Side-chain changes in a nanobody against an InsJ-like helix-turn-helix domain

The target is a helix-turn-helix domain-containing protein from Bacillota, similar to InsJ of insertion element IS150. The sequence may be just one domain of it. Every structure and binding effect described here comes from computation, and none has been measured.

Target sequence: MIDMIQKQNILLSYYREGKSQREIEAMTGIARKTISKYIREYEQWRQEVEMSEKHSDIGELIQAIVEAPTYRWT

Starting nanobody: QVQLVESGGGSVQAGGSLRLSCAASGVTDLLLIQGWFRQAPGKQREFVAAIMVFGGTTYYADSVKGRFTITRDNAKNTMYLQMDSLKPEDTAVYYCNALTRDSNNRYTSYWGQGTQVTVSS

Numbering runs sequentially along each chain, without an antibody scheme. The starting nanobody lies across the target's helices. Its first two binding loops, CDR1 and CDR2, bring Leu30, Leu32, Ile33, Met52 and Phe54 against a surface that includes target Gln8, Leu11, Tyr15, Tyr42 and Trp45. Framework residues Phe37, Phe47 and Trp111 cover the helix bearing target Ile62 and Val66, while CDR3 reaches target Ile65 and Trp73.

Each candidate is made from, and compared with, the best design so far, called the baseline. Changes are always in the nanobody.

Problem. What does Leu30Tyr, in CDR1, do to the starting design?

Solution. It is predicted to be harmful, and the baseline stays. Leu30 rests against target Lys7, Gln8 and Leu11, whereas the tyrosine candidate cannot be placed reliably. The site may suit a medium-sized aliphatic side chain better than a long, rigid ring.

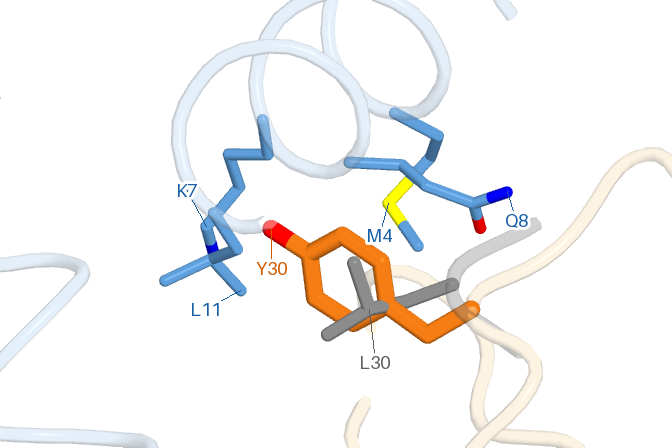
Leu30Tyr near target Lys7, Gln8 and Leu11, with the old side chain gray, the new one orange and target residues blue. These views use one predicted model apiece and draw its polar contacts as dashes; the description keeps to bonds found in a majority of the models.

Problem. How does Tyr107Trp, in CDR3, fare?

Solution. This candidate comes out behind in the prediction. Tyr107 lies against target Trp45 and Trp73. A larger ring system might crowd them, though the new binding arrangement is too uncertain to tell.

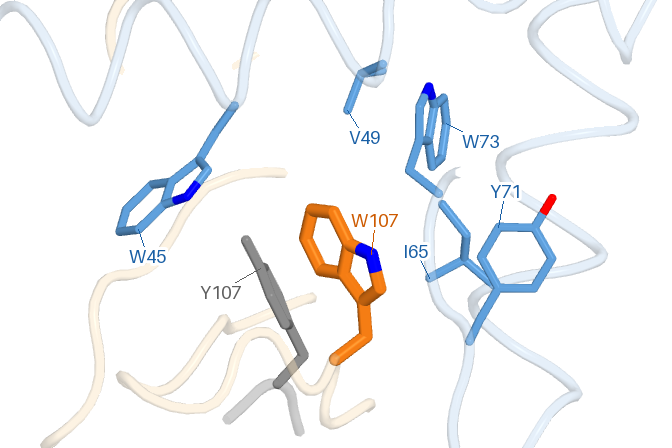
Tyr107Trp with target Trp45, Tyr71 and Trp73.

Problem. What follows from Asn97Leu, at the base of CDR3?

Solution. The change is predicted to destabilize the complex. Leucine touches target Val66 just as asparagine does, but nanobody Phe37 loses Val66, and nanobody Ala50 and Tyr59 lose target Ile62. The added hydrophobic bulk seems to disturb its neighbours without finding a new partner.

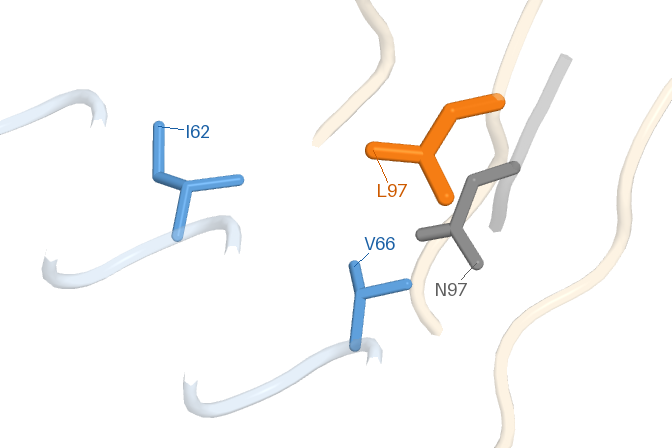
Asn97Leu with target Ile62 and Val66.

Problem. What happens with the CDR3 pair Arg101Met/Tyr107Gly?

Solution. Together they are predicted to be harmless but no improvement, so neither is kept. Arg101 sits near the like charge of target Lys7, while neutral methionine settles on target Trp73. Gly107 gives up the ring's contacts with target Trp45 and Trp73 but forms a backbone hydrogen bond with target Tyr71. Nanobody Asn105 gains packing and a backbone bond with Trp73, while Ala50 and Tyr59 leave target Ile62. Gains and losses may cancel.

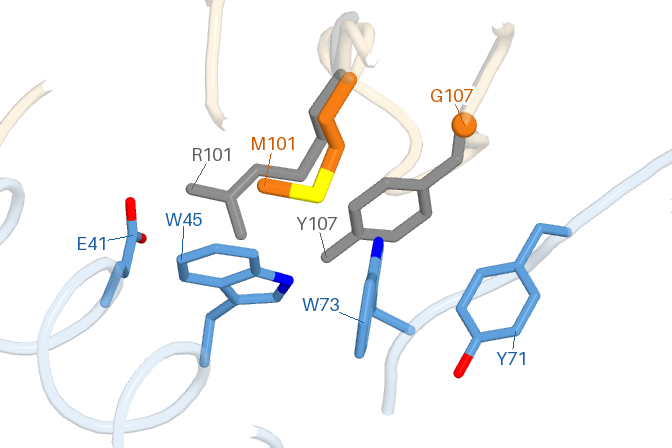
Arg101Met/Tyr107Gly with target Trp45, Tyr71 and Trp73.

Problem. What about Tyr107Val on its own?

Solution. The prediction puts it behind. Valine has less reach than the tyrosine that meets target Trp45 and Trp73, and no dependable arrangement emerges. Ring loss may not be the whole explanation, since glycine is tolerated here alongside Met101.

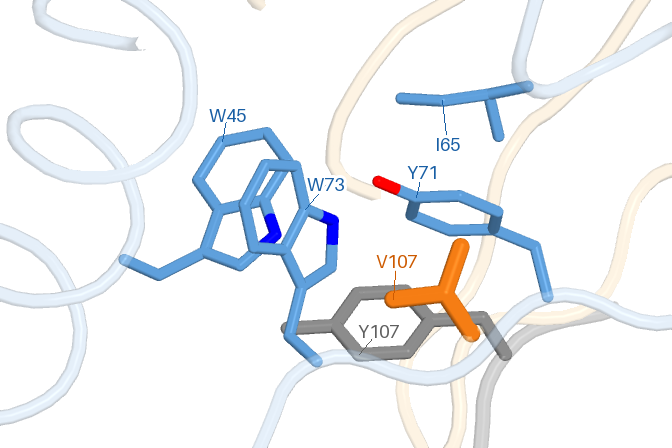
Tyr107Val with target Trp45, Ile65 and Trp73.

Problem. How does the complex respond to Tyr59Gln, in CDR2?

Solution. The complex is predicted to be less stable. Tyr59 hydrogen-bonds to target Glu50 and lies against target Ile58 and Ile62. Glutamine can form hydrogen bonds but lacks the broad ring, which may be why this candidate has no clear position on the target.

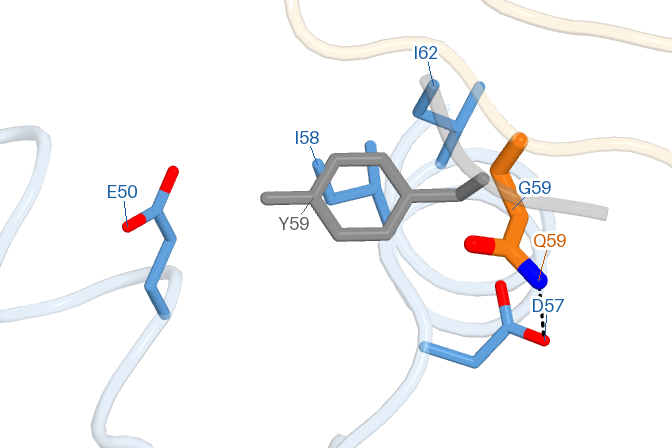
Tyr59Gln with target Glu50, Ile58 and Ile62.

Problem. Does Ser109Phe, in CDR3, help or hurt?

Solution. It is predicted to be harmful. Ser109 nestles against target Val66 and hydrogen-bonds to its backbone. Phenylalanine has no hydroxyl and needs much more room. Either could matter, but the modelled arrangement is uncertain.

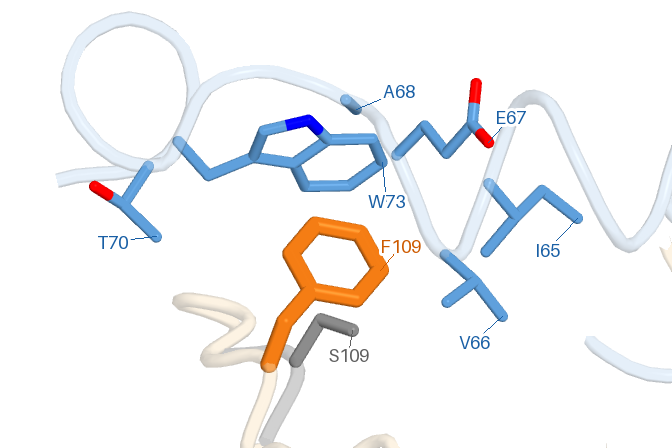
Ser109Phe with target Ile65, Val66 and Glu67.

Problem. What does Met52Phe/Arg101Met, spanning CDR2 and CDR3, do?

Solution. The pair is predicted to stabilize the complex and becomes the baseline. Met52 touches target Trp45 and Val49, whereas Phe52 touches Trp45 and Arg46. Met101 also reaches Trp45, and the like-charge pairing with target Lys7 disappears. Nanobody Leu99 gains target Val66 and Tyr107 gains target Ile65, although Tyr59 loses its bond to target Glu50. Fuller packing around Trp45 and less repulsion are plausible reasons, but neither change can take the credit alone.

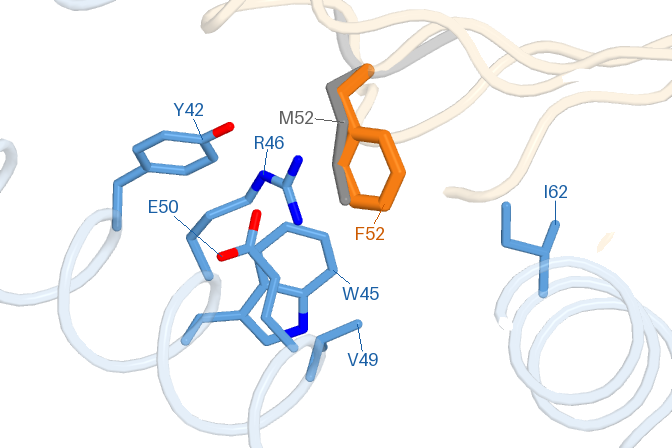
Met52Phe with target Trp45, Arg46 and Val49.

Problem. How does Thr28Pro, in CDR1, compare with this baseline?

Solution. It comes out ahead in the prediction and is carried forward. Thr28 rests on target Ile5, while proline only grazes target Met4, so local contact does not explain the gain. Proline restricts the backbone and may steady the loop. Elsewhere, nanobody Tyr59 regains its bond to target Glu50, Met101 meets target Trp73, and Asn105 bonds to the Trp73 backbone, while Ala50 loses target Ile62.

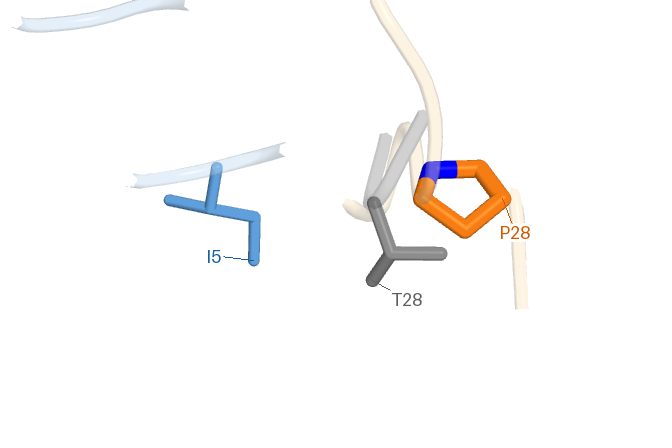
Thr28Pro with target Ile5.

Problem. What is the effect of Leu30Arg/Tyr59Ile?

Solution. The pair is predicted to be very harmful, and the nanobody's placement becomes unreliable. Arginine puts a positive charge where leucine meets target Lys7, Gln8 and Leu11. Isoleucine removes the ring that lies on target Ile58 and the hydroxyl that bonds to target Glu50. Either change could be responsible.

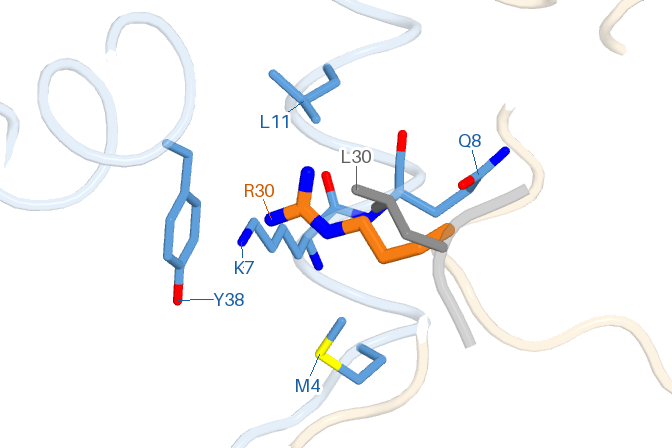
Leu30Arg, laid onto the earlier design's pose, with target Lys7, Gln8 and Leu11.

Problem. How does Phe54Gly, in CDR2, turn out?

Solution. It falls far behind in the prediction. Phe54 sits among target Gln8, Leu11, Leu12, Tyr15 and Tyr42, a largely hydrophobic pocket. Glycine has no side chain to fill it, and no trustworthy arrangement is found, suggesting that the ring is an anchor.

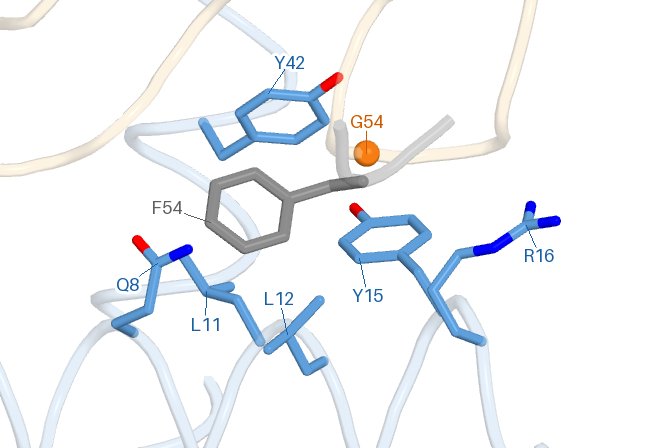
Phe54Gly, laid onto the earlier design's pose, with target Leu11, Leu12, Tyr15 and Tyr42.

Problem. What does Asp29Val, in CDR1, do?

Solution. It is predicted to destabilize the complex greatly. Both residues merely brush target Met4 and Gln8, so their own contacts do not account for this. Farther away, nanobody Tyr59, Leu99 and Met101 lose their respective interactions with target Glu50, Val66 and Trp73, while Ser103 gains target Met4. Aspartate may help shape the loop.

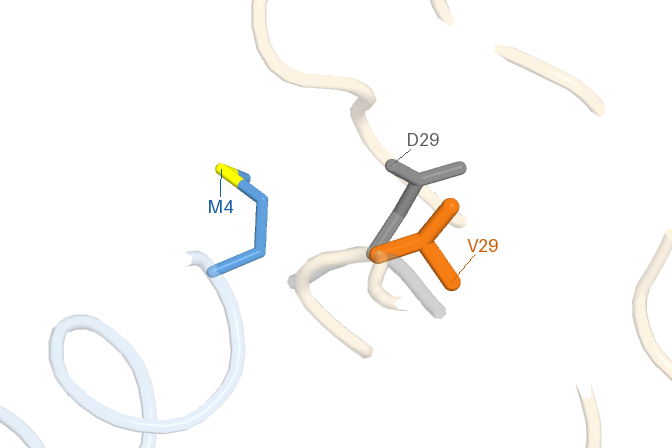
Asp29Val with target Met4.

Problem. And Leu32Asp, in the same loop?

Solution. This change is predicted to be very harmful. Leu32 lies against the rings of target Tyr42 and Trp45. Burying a carboxylate there would strip it of water with little compensation, which may be why the candidate finds no convincing fit.

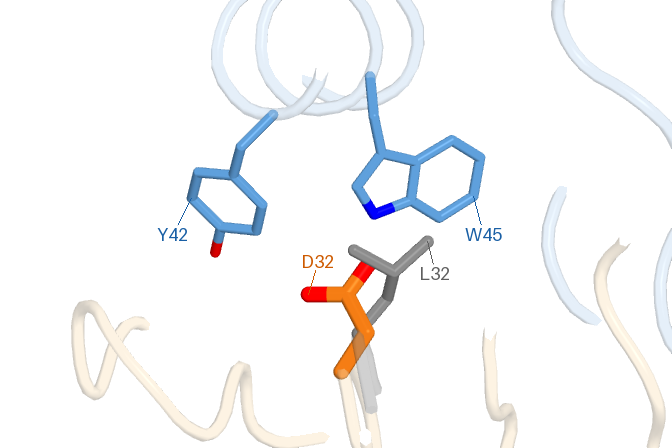
Leu32Asp with target Tyr42 and Trp45.

Problem. Where does Ile33Arg/Leu99Gly stand against the baseline?

Solution. The prediction places it far behind, with no reliable binding arrangement. Ile33 contacts target Trp45 and Ile62, and Leu99 contacts target Ile65 and Val66. One change brings charge into this hydrophobic patch and the other removes a side chain from it, so their effects cannot be separated.

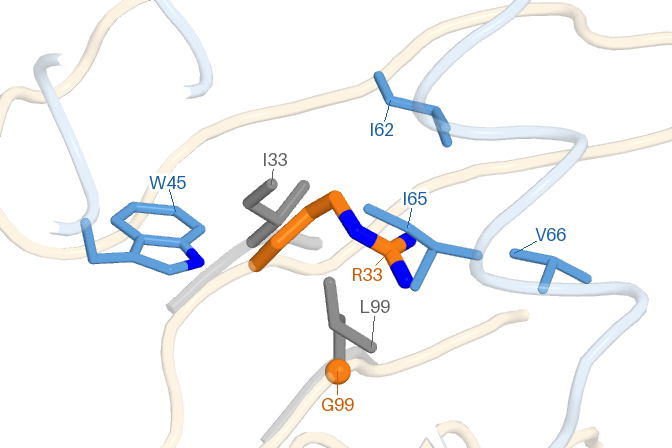
Ile33Arg/Leu99Gly with target Trp45, Ile62, Ile65 and Val66.

Problem. What comes of Gly55Arg, in CDR2?

Solution. It is predicted to be helpful and joins the baseline. Gly55 offers only backbone hydrogen bonds, to target Arg16 and Tyr42. Arginine keeps the Arg16 bond, lies along target Tyr15, Tyr42 and Arg46, and forms a salt bridge with target Glu43. Nanobody Phe54 also gains a backbone bond to Arg16. These additions apparently outweigh the nearby positive charge of Arg46.

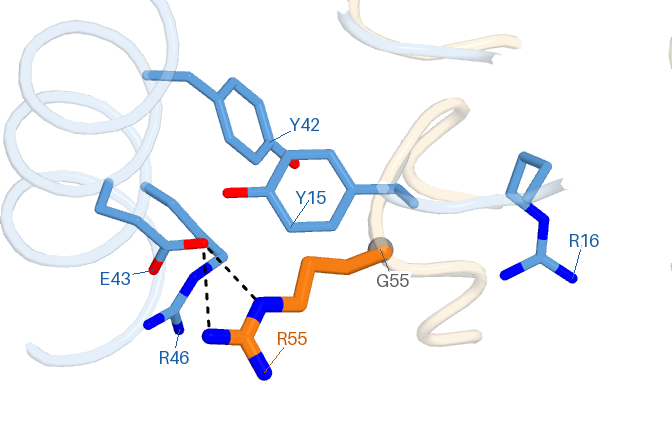
Gly55Arg with target Tyr15, Arg16, Tyr42, Glu43 and Arg46.

Problem. What difference does Ile33Leu, in CDR1, make?

Solution. It is predicted to destabilize the complex. Isoleucine touches both target Trp45 and Ile62, but leucine keeps only Ile62. Nanobody Phe47 gains Ile62, while Phe52 loses target Arg46. The two side chains are isomers, so the position of the branch appears to matter.

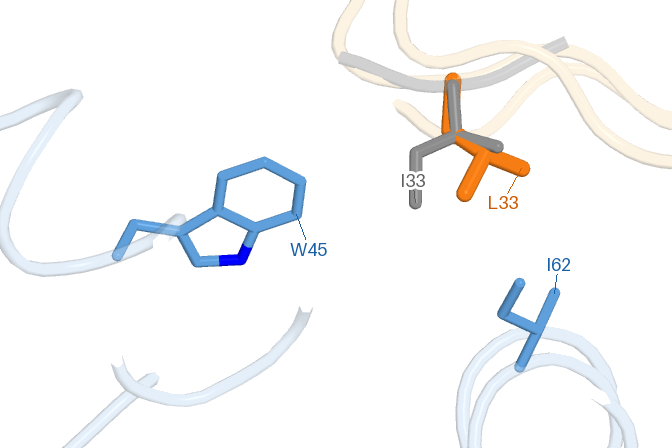
Ile33Leu with target Trp45 and Ile62.

Problem. How does Leu30Ser/Phe54Ile fare?

Solution. This candidate comes out far behind in the prediction. Ser30 exchanges packing on target Lys7, Gln8 and Leu11 for a hydrogen bond to the backbone of target Met4. Ile54 still meets target Leu11, Leu12, Tyr15 and Tyr42 but loses Gln8 and the backbone bond to Arg16. Nanobody Phe52 and Tyr59 also lose packing on target Arg46 and Glu50, respectively. Both smaller side chains probably fit less snugly, though their shares of the loss are unknown.

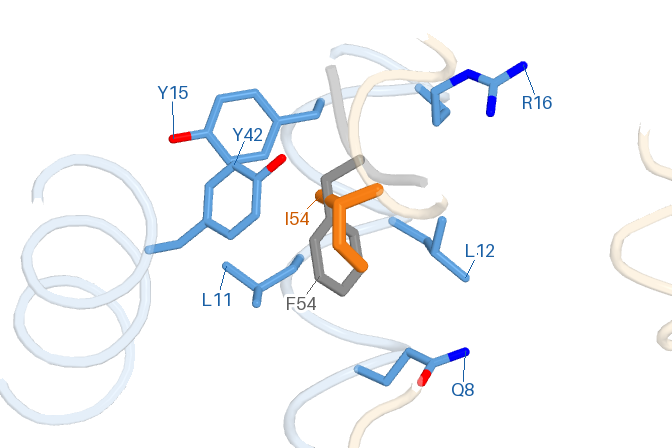
Phe54Ile with target Gln8, Leu11, Leu12, Tyr15 and Tyr42.

Problem. What is the outcome of Tyr59Trp?

Solution. The change is predicted to be harmful. Tryptophan keeps the packing on target Glu50 and Ile58 but loses the hydrogen bond to Glu50. Nanobody Asn74 gains target Leu12, while Asn105 loses its backbone bond with target Trp73. Taken with the glutamine result, this suggests that the site prefers tyrosine's combination of ring and hydroxyl.

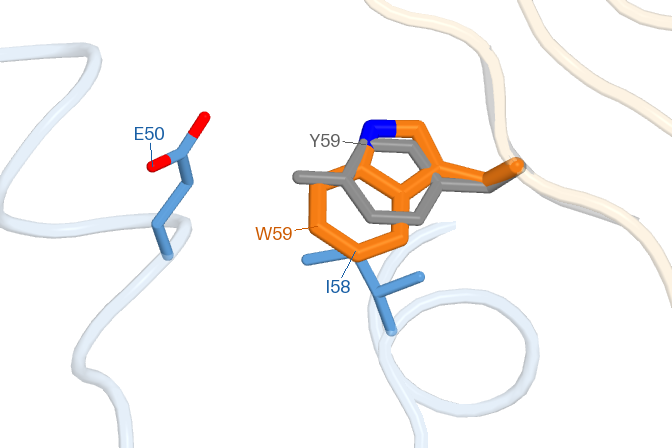
Tyr59Trp with target Glu50 and Ile58.

Problem. What does Phe54Lys do to the baseline?

Solution. It is predicted to destabilize the complex severely, and the fit becomes uncertain. A flexible, charged chain replaces the ring held by target Leu11, Leu12, Tyr15 and Tyr42. As with glycine, the likely cause is the loss of a well-filled hydrophobic pocket.

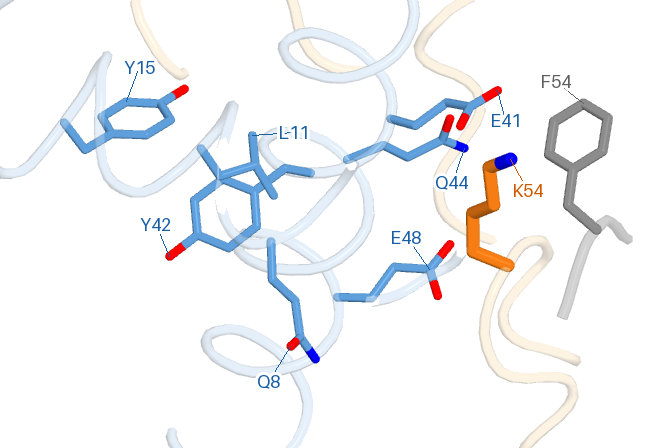
Phe54Lys with target Gln8, Leu11, Tyr15 and Tyr42.

The best design overall carries Thr28Pro/Met52Phe/Gly55Arg/Arg101Met. It comes out far ahead of the start in the prediction, and its interface is modelled with confidence.

Final nanobody: QVQLVESGGGSVQAGGSLRLSCAASGVPDLLLIQGWFRQAPGKQREFVAAIFVFRGTTYYADSVKGRFTITRDNAKNTMYLQMDSLKPEDTAVYYCNALTMDSNNRYTSYWGQGTQVTVSS

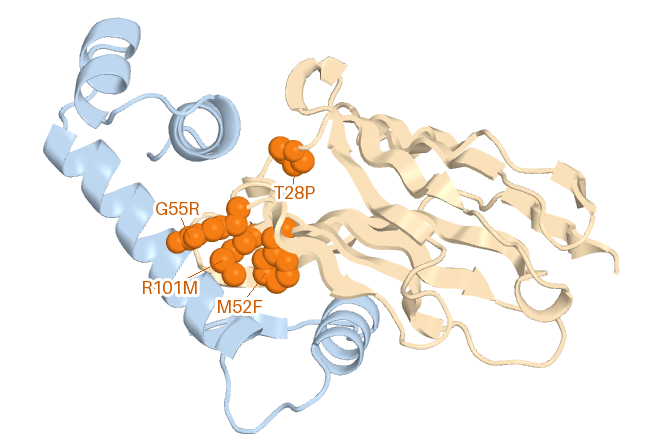
The whole final complex, with the target pale blue, the nanobody pale orange and side chains that differ from the start as orange spheres.

For this target, the predictions favor closely fitted hydrophobic side chains. They favor phenylalanine at nanobody position 54, among target Leu11, Leu12, Tyr15 and Tyr42, with leucines at 30 and 32 nearby and isoleucine at 33 spanning target Trp45 and Ile62. Phe52 by target Trp45 and Met101 by target Trp73 are favored as a pair. Nanobody Phe37, Leu99 and Trp111 cover target Val66, though none is changed alone.

Polar groups are favored where they have partners: nanobody Arg55 with target Glu43, Tyr59 with target Glu50, and Ser109 with the backbone of target Val66. Tyr107, which ends up hydrogen-bonded to target Trp45 and Tyr71, does better than tryptophan or valine. Pro28 and Asp29 are favored despite little contact, perhaps for loop shape. The predictions argue against putting charge on the hydrophobic surfaces, emptying the pocket at position 54, and adding bulk at nanobody positions 30, 59, 97, 107 or 109.